The target is an antibiotic biosynthesis monooxygenase from Methylobacterium, or possibly one domain of it.

Target sequence: MAFGVLLYDRFETDPPGDEYASQSRALIKRVLSMPGAVSFMGYRSVSGSPNTISITEFKTLEDVQRAAASDELKAVFKAMEASGTKPTLLIMERSPLTPEPIKAPNA

Starting antibody Fv: VH: EVKLVESGGGLVKPGGSLKLSCAASGFTVSKHELSWVRQTADKRLEWVASISGGEFTDYSGSVKGRFTISRDIARNILYLQMSSLRSEDTAMYYCARDGGWPWFLDHWGQGTLVTVSS VL: DVVVTQTPLSLPVSLGDQASISCRSSEVQPGNIRNFFLEWYLQKPGQSPKLLIYKASNRFPGVPDRFSGSGSGTDFTLKISRVEAEDLGVYYCFDNLRPTSKFGGGTKLEIK

Predicted structure:
């Protein structure tokens, strides 16, 4: 499995919620429609920048690479840049040292 | 008050073209996902096309390449340009809005009837 | 493409009966992702469809508590604990997970 990690700063405008939610839905639906997409999770920073991280899991590294090169995701990045957002994309795999989560002994 | 009013339906021959309009009031079309949903005489519903609050459009496989969804932000109008019409495109066409969060179609228009017949 | 199958297509009932409607998606998704995008609509005669349930199990404000949604993965159910006359009409599930969203075929709830 491999991961597409997208990092960016996002500032909501008035009214908060509706426009951002609609745009986020469009992004999420695009990413989850890519071949090999498994899951999507979004995070908001409470302390710094970049203030938004999304992590998309794919079945294989080739799936992430194909998605990143797709016209659909290129259009998403172009739209984000047009809105003033400069996303960074990282293609990642789990570390060989932690192929599965290491859980605390009291969990 | 949010309202959606469809217009532009009518009778058209197979292979013809027609442009539907959906006049929106009570919100700005650029801030919401808007969809066209059609209903055939047997009461089946089919999602046809959507345009997001940004630049993204999506089409069902049955209409892709023949229909174009668009909007006029200044007039607050959603459009559906239909071409290469087939008898299977005969339906009541609804305009519907996604409310933002949670994501669902929270407002629907009354529909406009499109009939494709020889 | 995703196929959304709704059963039954017609559901004759007596007033006060319990009713149950099934919705199945042809595509398997991990976890409960589809629950976020699974909706139920009711279309009464002469009206446009109206939202009943969103996120698979949440009632829209004003929807009576005799309506309940459940399920996960590929299989979802709408239940009506005691059918009333105002519940008659056509029910649709809507799988809104992918950009190419899909409605189920509809279930007509009608009096025996």
């Amino acid at each position: 499995m491999a991961f597409g990690v997208l990092l960016y700063d996002r500032f909501e405008t008035d009214p908060p919620g509706d426009e951002y939610a609609s745009q986020s839905r469009a992004l999420i639906k695009r990413v989850l429609s890519m071949p090999g997409a498994v899951s999507f999770m979004g995070y908001r920073s409470v302390s710094g920048s970049p203030n938004t991280i999304s992590i998309t899991e794919f079945k294989t590294l080739e799936d992430v690479q194909r998605a990143a090169a797709s016209d659909e995701l290129k259009a998403v990045f172009k739209a984000m840049e047009a809105s003033g957002t400069k996303p960074t994309l990282l293609i990642m795999e789990r570390s060989p040292l932690t192929p599965e989560p290491i859980k605390a002994p009291n969990a | 008050e949010v309202k959606l009013v469809e217009s532009g339906g009518g009778l058209v021959k197979p292979g013809g073209s027609l442009k539907l309009s959906c006049a929106a009031s009570g919100f700005t079309v650029s801030k919401h996902e808007l969809s066209w949903v059609r209903q055939t005489a047997d009461k089946r519903l089919e999602w046809v096309a959507s345009i997001s609050g940004g630049e993204f459009t999506d089409y069902s496989g049955s209409v892709k390449g023949r229909f174009t969804i668009s909007r006029d932000i200044a007039r607050n109008i959603l459009y559906l340009q239909m071409s290469s019409l087939r008898s299977e495109d005969t339906a009541m066409y609804y305009c519907a809005r996604d409310g933002g969060w949670p994501w669902f179609l929270d407002h629907w228009g009354q529909g406009t009837l499109v009939t494709v017949s020889s | 493409d995703v196929v959304v199958t709704q059963t039954p297509l017609s559901l004759p009932v007596s007033l006060g009966d319990q009713a149950s409607i099934s919705c199945r998606s042809s595509e398997v998704q991990p976890g409960n992702i589809r629950n976020f995008f699974l909706e139920w609509y009711l279309q009464k005669p002469g009206q446009s469809p109206k939202l009943l349930i969103y996120k698979a199990s949440n009632r829209f404000p004003g929807v009576p508590d005799r309506f309940s949604g459940s399920g996960s993965g590929t299989d979802f159910t709408l239940k009506i604990s005691r059918v009333e006359a105002e519940d008659l009409g056509v029910y649709y599930c809507f799988d809104n997970l992918r950009p190419t969203s899909k409605f189920g075929g509809g279930t007509k709830l009608e009096i025996k």

The site lay mainly along a helix running from acidic D18 and E19 to basic R25, K29 and R30, and extended to the following loop and a second helix around A75. H: and L: mark the antibody's heavy and light chains, each numbered sequentially; unprefixed residues belong to the target. All structures and binding effects described here were computed, not measured.

## Candidate 1: H:H32→L

H:H32, in CDR-H1, packed against D18. Predicted binding was unchanged with leucine, which touched the same residue. The contact apparently did not need histidine's polar ring.

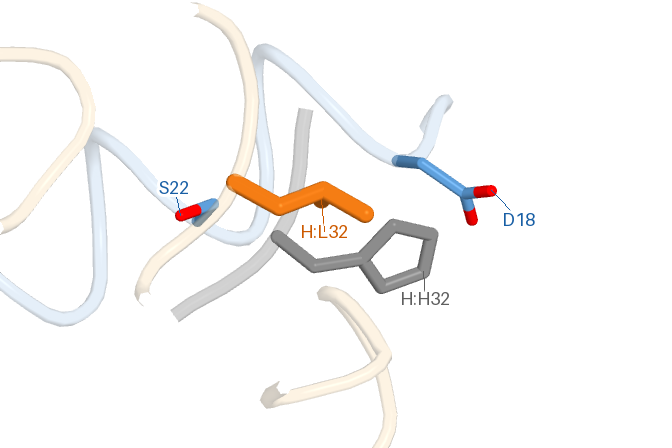
H:H32→L beside D18 and S22, with the old side chain gray, the new one orange and target residues blue. Dashes in these pictures mark polar contacts in a single prediction; the description keeps to bonds found in a majority of the models.

## Candidate 2: H:D58→S

H:D58, in CDR-H2, formed a salt bridge with R30. Serine was predicted to be very harmful, and no reliable binding pose emerged. Shorter and uncharged, it probably could not hold the arginine as the carboxylate had.

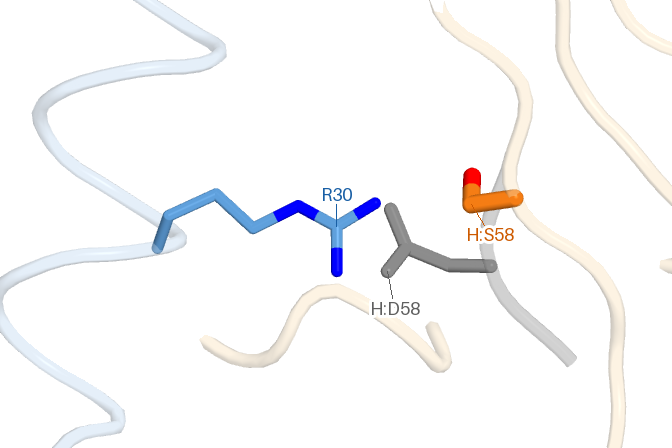
H:D58→S with R30.

## Candidate 3: H:W103→K/L:N96→K

H:W103, in CDR-H3, packed against R25 and I28 and hydrogen-bonded to the A21 backbone. L:N96, in CDR-L3, hydrogen-bonded to R25 and K29. Predicted binding was far weaker, and the antibody could not be placed with confidence. Losing the ring and adding positive charge beside basic residues were both plausible causes, but were not separated.

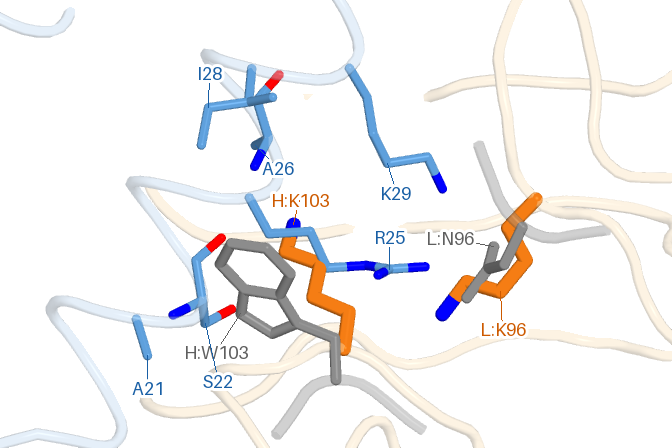
H:W103→K/L:N96→K overlaid on the earlier pose, near A21, R25, I28 and K29.

## Candidate 4: H:D58→N/L:N96→F

These mutations replaced the acid paired with R30 and the amide bonded to R25 and K29. The pair was predicted to be strongly deleterious, again leaving the pose uncertain. Asparagine lacks the charge and phenylalanine the hydrogen-bonding groups, so either could have been responsible.

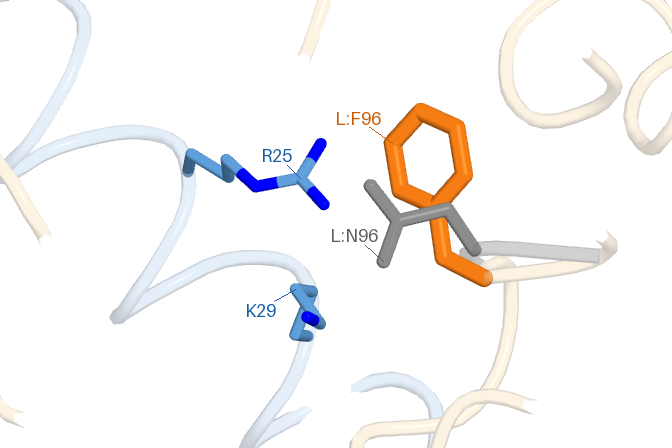
L:N96→F overlaid on the earlier pose, with R25 and K29.

## Candidate 5: L:R98→G

L:R98, in CDR-L3, made a backbone hydrogen bond with K29. Removing its side chain was predicted to be harmless. Glycine only grazed K29 and S33, suggesting that the arginine had contributed little overall.

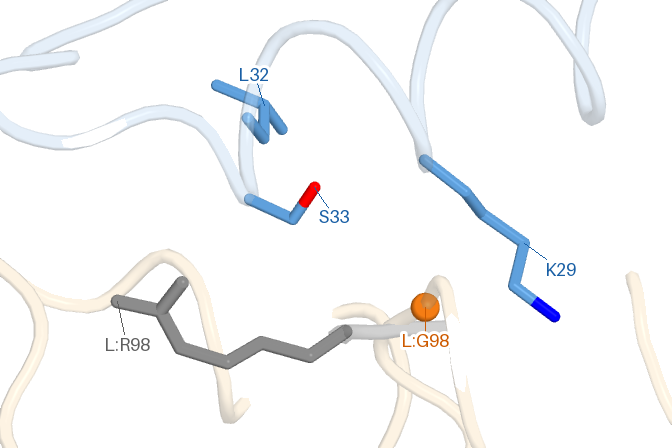
L:R98→G near K29, L32 and S33.

## Candidate 6: H:G53→T

H:G53, in CDR-H2, lightly brushed S22 and Q23. Threonine left predicted binding about the same. It packed against S22, while H:W103 gained contact with S24, so this pose seemed to have room for a side chain without rewarding it.

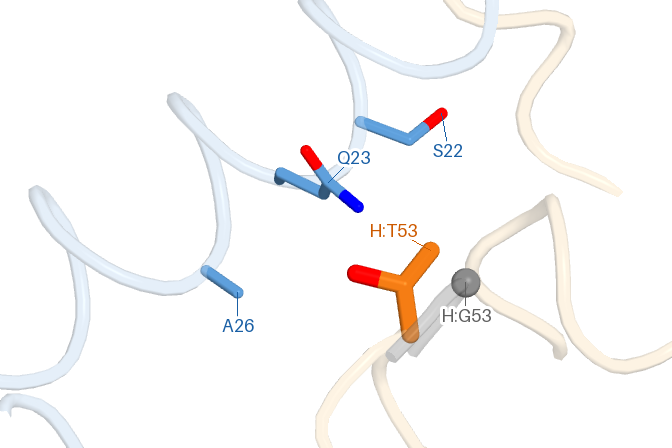
H:G53→T near S22, Q23 and A26.

## Candidate 7: L:I33→A/L:P99→G

L:I33, in CDR-L1, rested against L32 and V38, and L:P99, in CDR-L3, against R30. Trimming both was predicted to be neutral. Alanine hardly reached L32, glycine made no lasting contact, and the pose shifted.

The H:D58 salt bridge was lost and H:F56 moved from V76 and A79 to E72. New packing of H:W101 on A21 and L:F37 on R25 may have compensated.

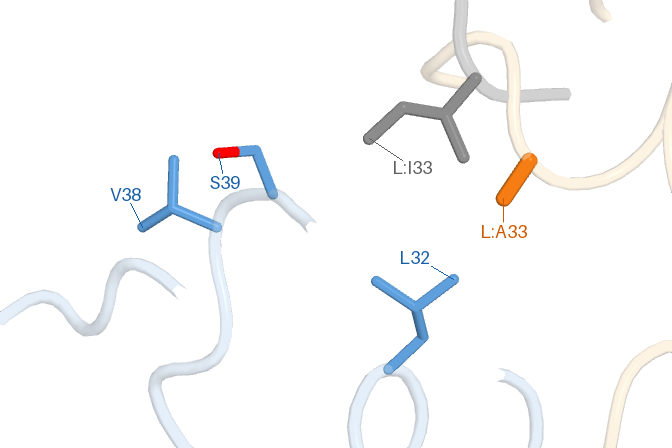
L:I33→A near L32, V38 and S39.

## Candidate 8: H:F56→Y/L:L97→F

H:F56, in CDR-H2, lay against R30, A75, V76 and A79, while L:L97, in CDR-L3, only skimmed K29 and L32. Predicted binding was essentially unchanged. Tyrosine packed against R30 and E72, and the new phenylalanine against K29 and L32.

These contacts and a hydrogen bond from H:S52 to R30 perhaps offset the losses, which included the L:N96 bond to K29 and the H:D58 salt bridge. That bridge thus seemed dispensable in some arrangements.

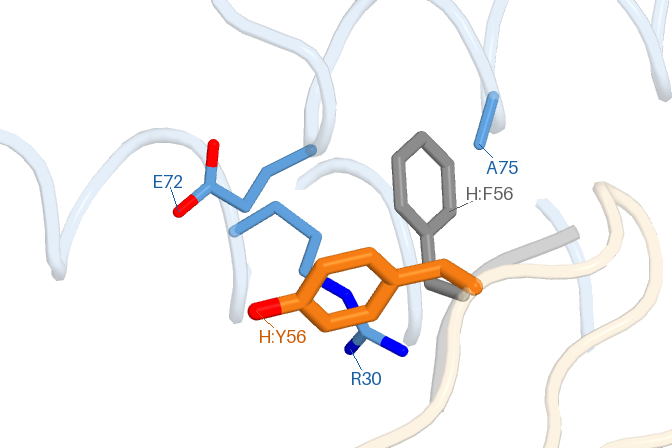
H:F56→Y with R30, E72 and A75, the old binder overlaid on the new pose.

## Candidate 9: H:E33→R

H:E33, in CDR-H1, formed a salt bridge with R25 and a backbone hydrogen bond with S22. Reversing its charge reduced predicted binding and yielded no dependable pose. A bulky cation was probably unwelcome facing R25.

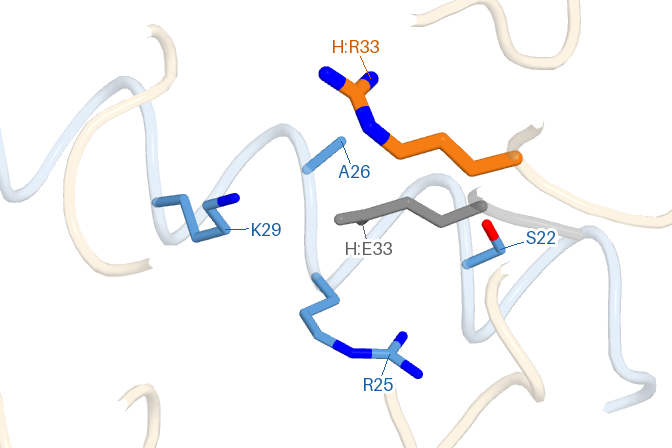
H:E33→R near S22, R25, A26 and K29.

## Candidate 10: H:W101→D

H:W101, in CDR-H3, had only marginal contact with A21. Aspartate was predicted to be beneficial, and this became the best design so far. The new residue made no persistent target contact, but the pose shifted.

H:G53 and H:G54 gained backbone hydrogen bonds with S22 and E19, although H:E55 also came near the like-charged E19. The H:E33 bridge to R25 disappeared, as did the packing of H:K31 on E19 and H:H32 on D18. The benefit was probably indirect, with the smaller residue allowing CDR-H2 to seat against the helix.

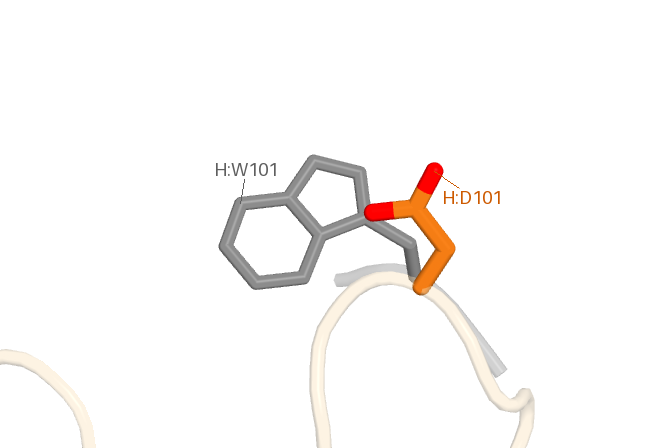
H:W101→D, the old binder overlaid on the new pose, with no target residue close enough to draw.

## Candidate 11: H:S52→D

In the design now carrying H:D101, H:S52 of CDR-H2 sat just within reach of S22, Q23 and A26. Predicted binding was much weaker with aspartate. It packed against A26 and formed a salt bridge with R30, but the backbone bonds of H:G53 and H:G54 were lost. The new charge pair appeared to cost the loop its fit.

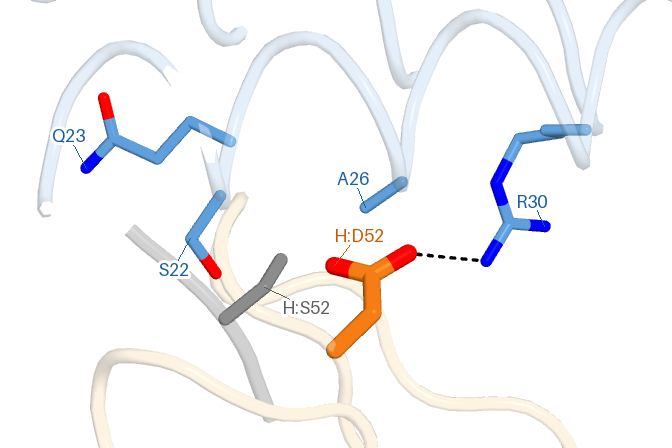
H:S52→D among S22, Q23, A26 and R30.

## Candidate 12: H:G53→A/L:Q29→L

H:G53 now had its backbone bond with S22, and L:Q29, in CDR-L1, grazed M34, P35 and G36. Together the mutations were predicted to be very harmful. Alanine kept the S22 bond and leucine found no stable contact, while the pose moved and H:G54 lost its bond with E19.

The reseated loop may have had less room than when it tolerated threonine, though the light-chain mutation could equally have been the cause.

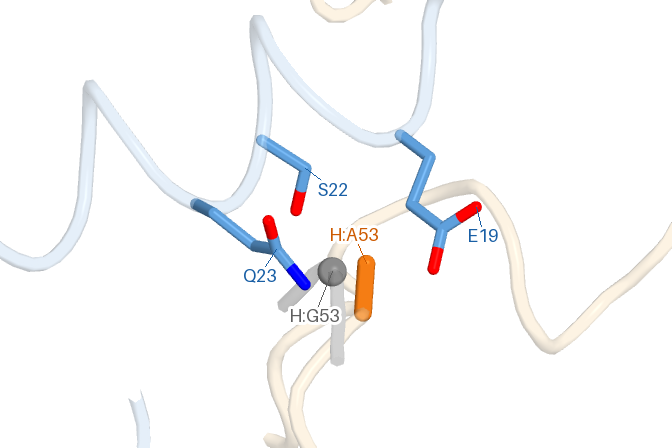
H:G53→A near E19, S22 and Q23.

## Candidate 13: L:R98→V/L:S101→R

L:R98 packed against K29, bringing like charges together, and made a backbone hydrogen bond with S33. L:S101, also in CDR-L3, had no consistent contact in this pose. Predicted binding improved, and both mutations joined H:D101 in the best design so far.

Valine kept the S33 bond and packed against K29 and R30, and H:F56 also gained contact with R30. Replacing a repelling charge with a compact hydrophobe may have helped. However, L:R101 put another positive charge near K29 and R30, so the contacts did not fully explain the gain, and neither mutation could be credited alone.

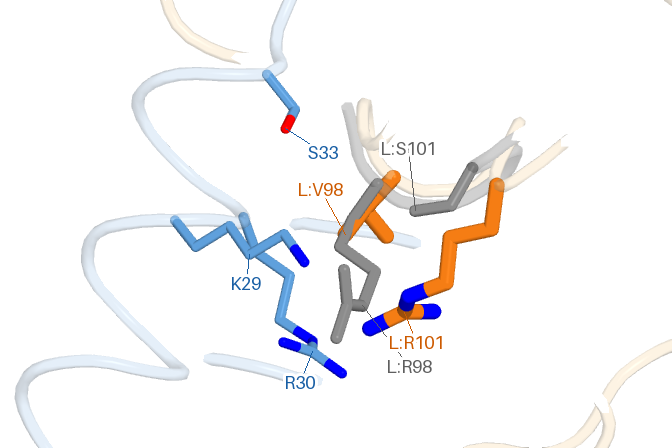
L:R98→V/L:S101→R with K29, R30 and S33.

## Candidate 14: H:K31→I

H:K31, in CDR-H1, packed against D18. Isoleucine was predicted to be deleterious. It kept that contact and added a backbone bond with R25, but H:S30 lost its packing on E19 and H:G100 its backbone bond with R25. A flexible, positive side chain probably suited this acidic end better than a branched hydrophobe.

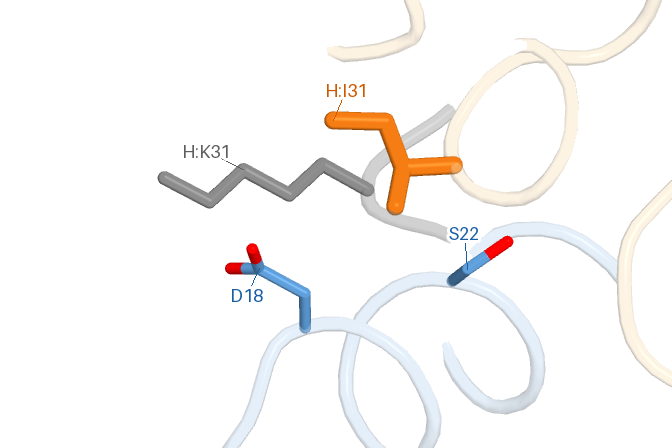
H:K31→I beside D18 and S22.

## Candidate 15: L:I33→A/L:V98→P

L:I33 lay against L32, and L:V98 packed on K29 and R30 while bonding through its backbone with S33. Predicted binding was sharply reduced. Alanine scarcely met L32, and proline touched K29 and S33 without the hydrogen bond.

H:W103 also lost L32, and L:Q29 and L:P30 left P35 and G36, despite new salt bridges from H:E33 and H:D98 to K29. Proline, which lacks a backbone NH, was a plausible culprit, but the alanine had been tolerated only in a different pairing and pose.

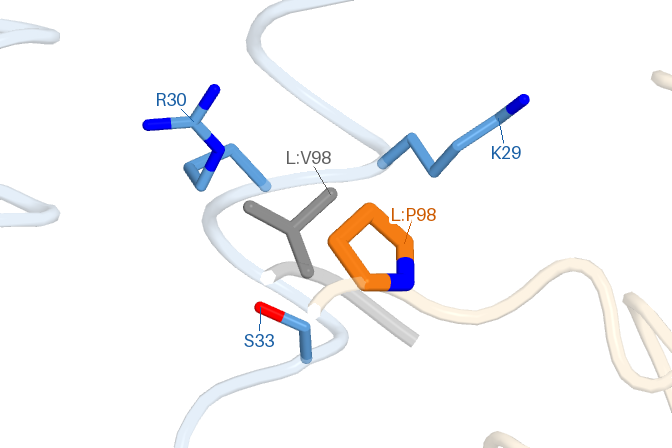
L:V98→P near K29, R30 and S33.

## Candidate 16: H:S52→D

H:S52, with its faint contacts to S22, Q23 and A26, was mutated again, now alongside L:V98 and L:R101. Predicted binding was weaker. Aspartate once more touched A26 and paired with R30, and further salt bridges joined H:K31 to D18 and H:E33 to K29. Yet both CDR-H2 glycines again lost their backbone bonds, suggesting that this fit mattered more than extra charge pairs.

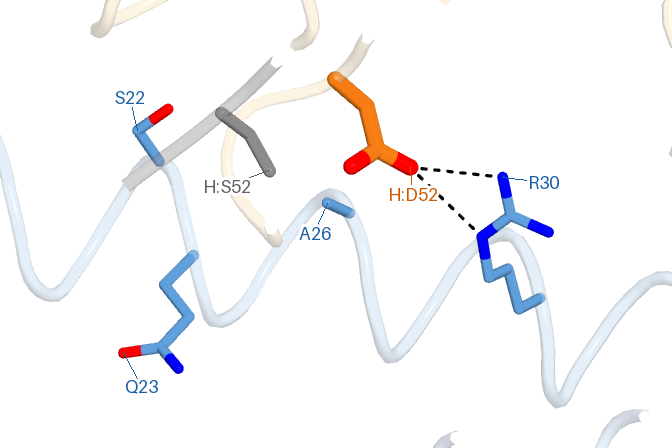
H:S52→D with S22, Q23, A26 and R30.

## The resulting design

The best design overall was candidate 13, carrying H:W101→D/L:R98→V/L:S101→R. Its predicted binding was much stronger than that of the starting antibody, and its interface was modelled with moderate confidence.

Final sequence: VH: EVKLVESGGGLVKPGGSLKLSCAASGFTVSKHELSWVRQTADKRLEWVASISGGEFTDYSGSVKGRFTISRDIARNILYLQMSSLRSEDTAMYYCARDGGDPWFLDHWGQGTLVTVSS VL: DVVVTQTPLSLPVSLGDQASISCRSSEVQPGNIRNFFLEWYLQKPGQSPKLLIYKASNRFPGVPDRFSGSGSGTDFTLKISRVEAEDLGVYYCFDNLVPTRKFGGGTKLEIK

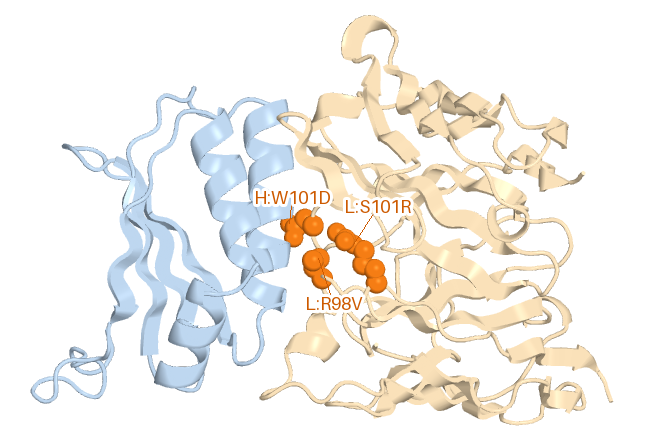
The final complex, with the target pale blue, the binder pale orange and side chains that differ from the start as orange spheres.

## What the predictions favored

At the acidic end, the predictions favored H:K31 against D18 and a CDR-H2 backbone bonded to E19 and S22, with serine at H:52 and glycines at H:53 and H:54. Framework residue H:R71 also paired with E19. Aspartate was preferred to tryptophan at H:101, apparently for its effect on the pose.

Along the basic stretch, they favored the acid H:D58 opposite R30, with the aromatic H:F56 covering A26, L27, R30 and A79. H:W103 spanned R25, I28, K29 and L32, and polar L:N96 bonded to K29, though neither was mutated alone. Farther along, hydrophobic L:I33 and L:F37 met L32, and L:V98, introduced together with L:R101, kept a backbone bond with S33.

The predictions argued against arginine at H:33, serine at H:58, isoleucine at H:31 and aspartate at H:52, and less conclusively against proline at L:98 or lysines at H:103 and L:96. Above all, they disfavored gaining salt bridges at the expense of backbone hydrogen bonds and close packing along the helix.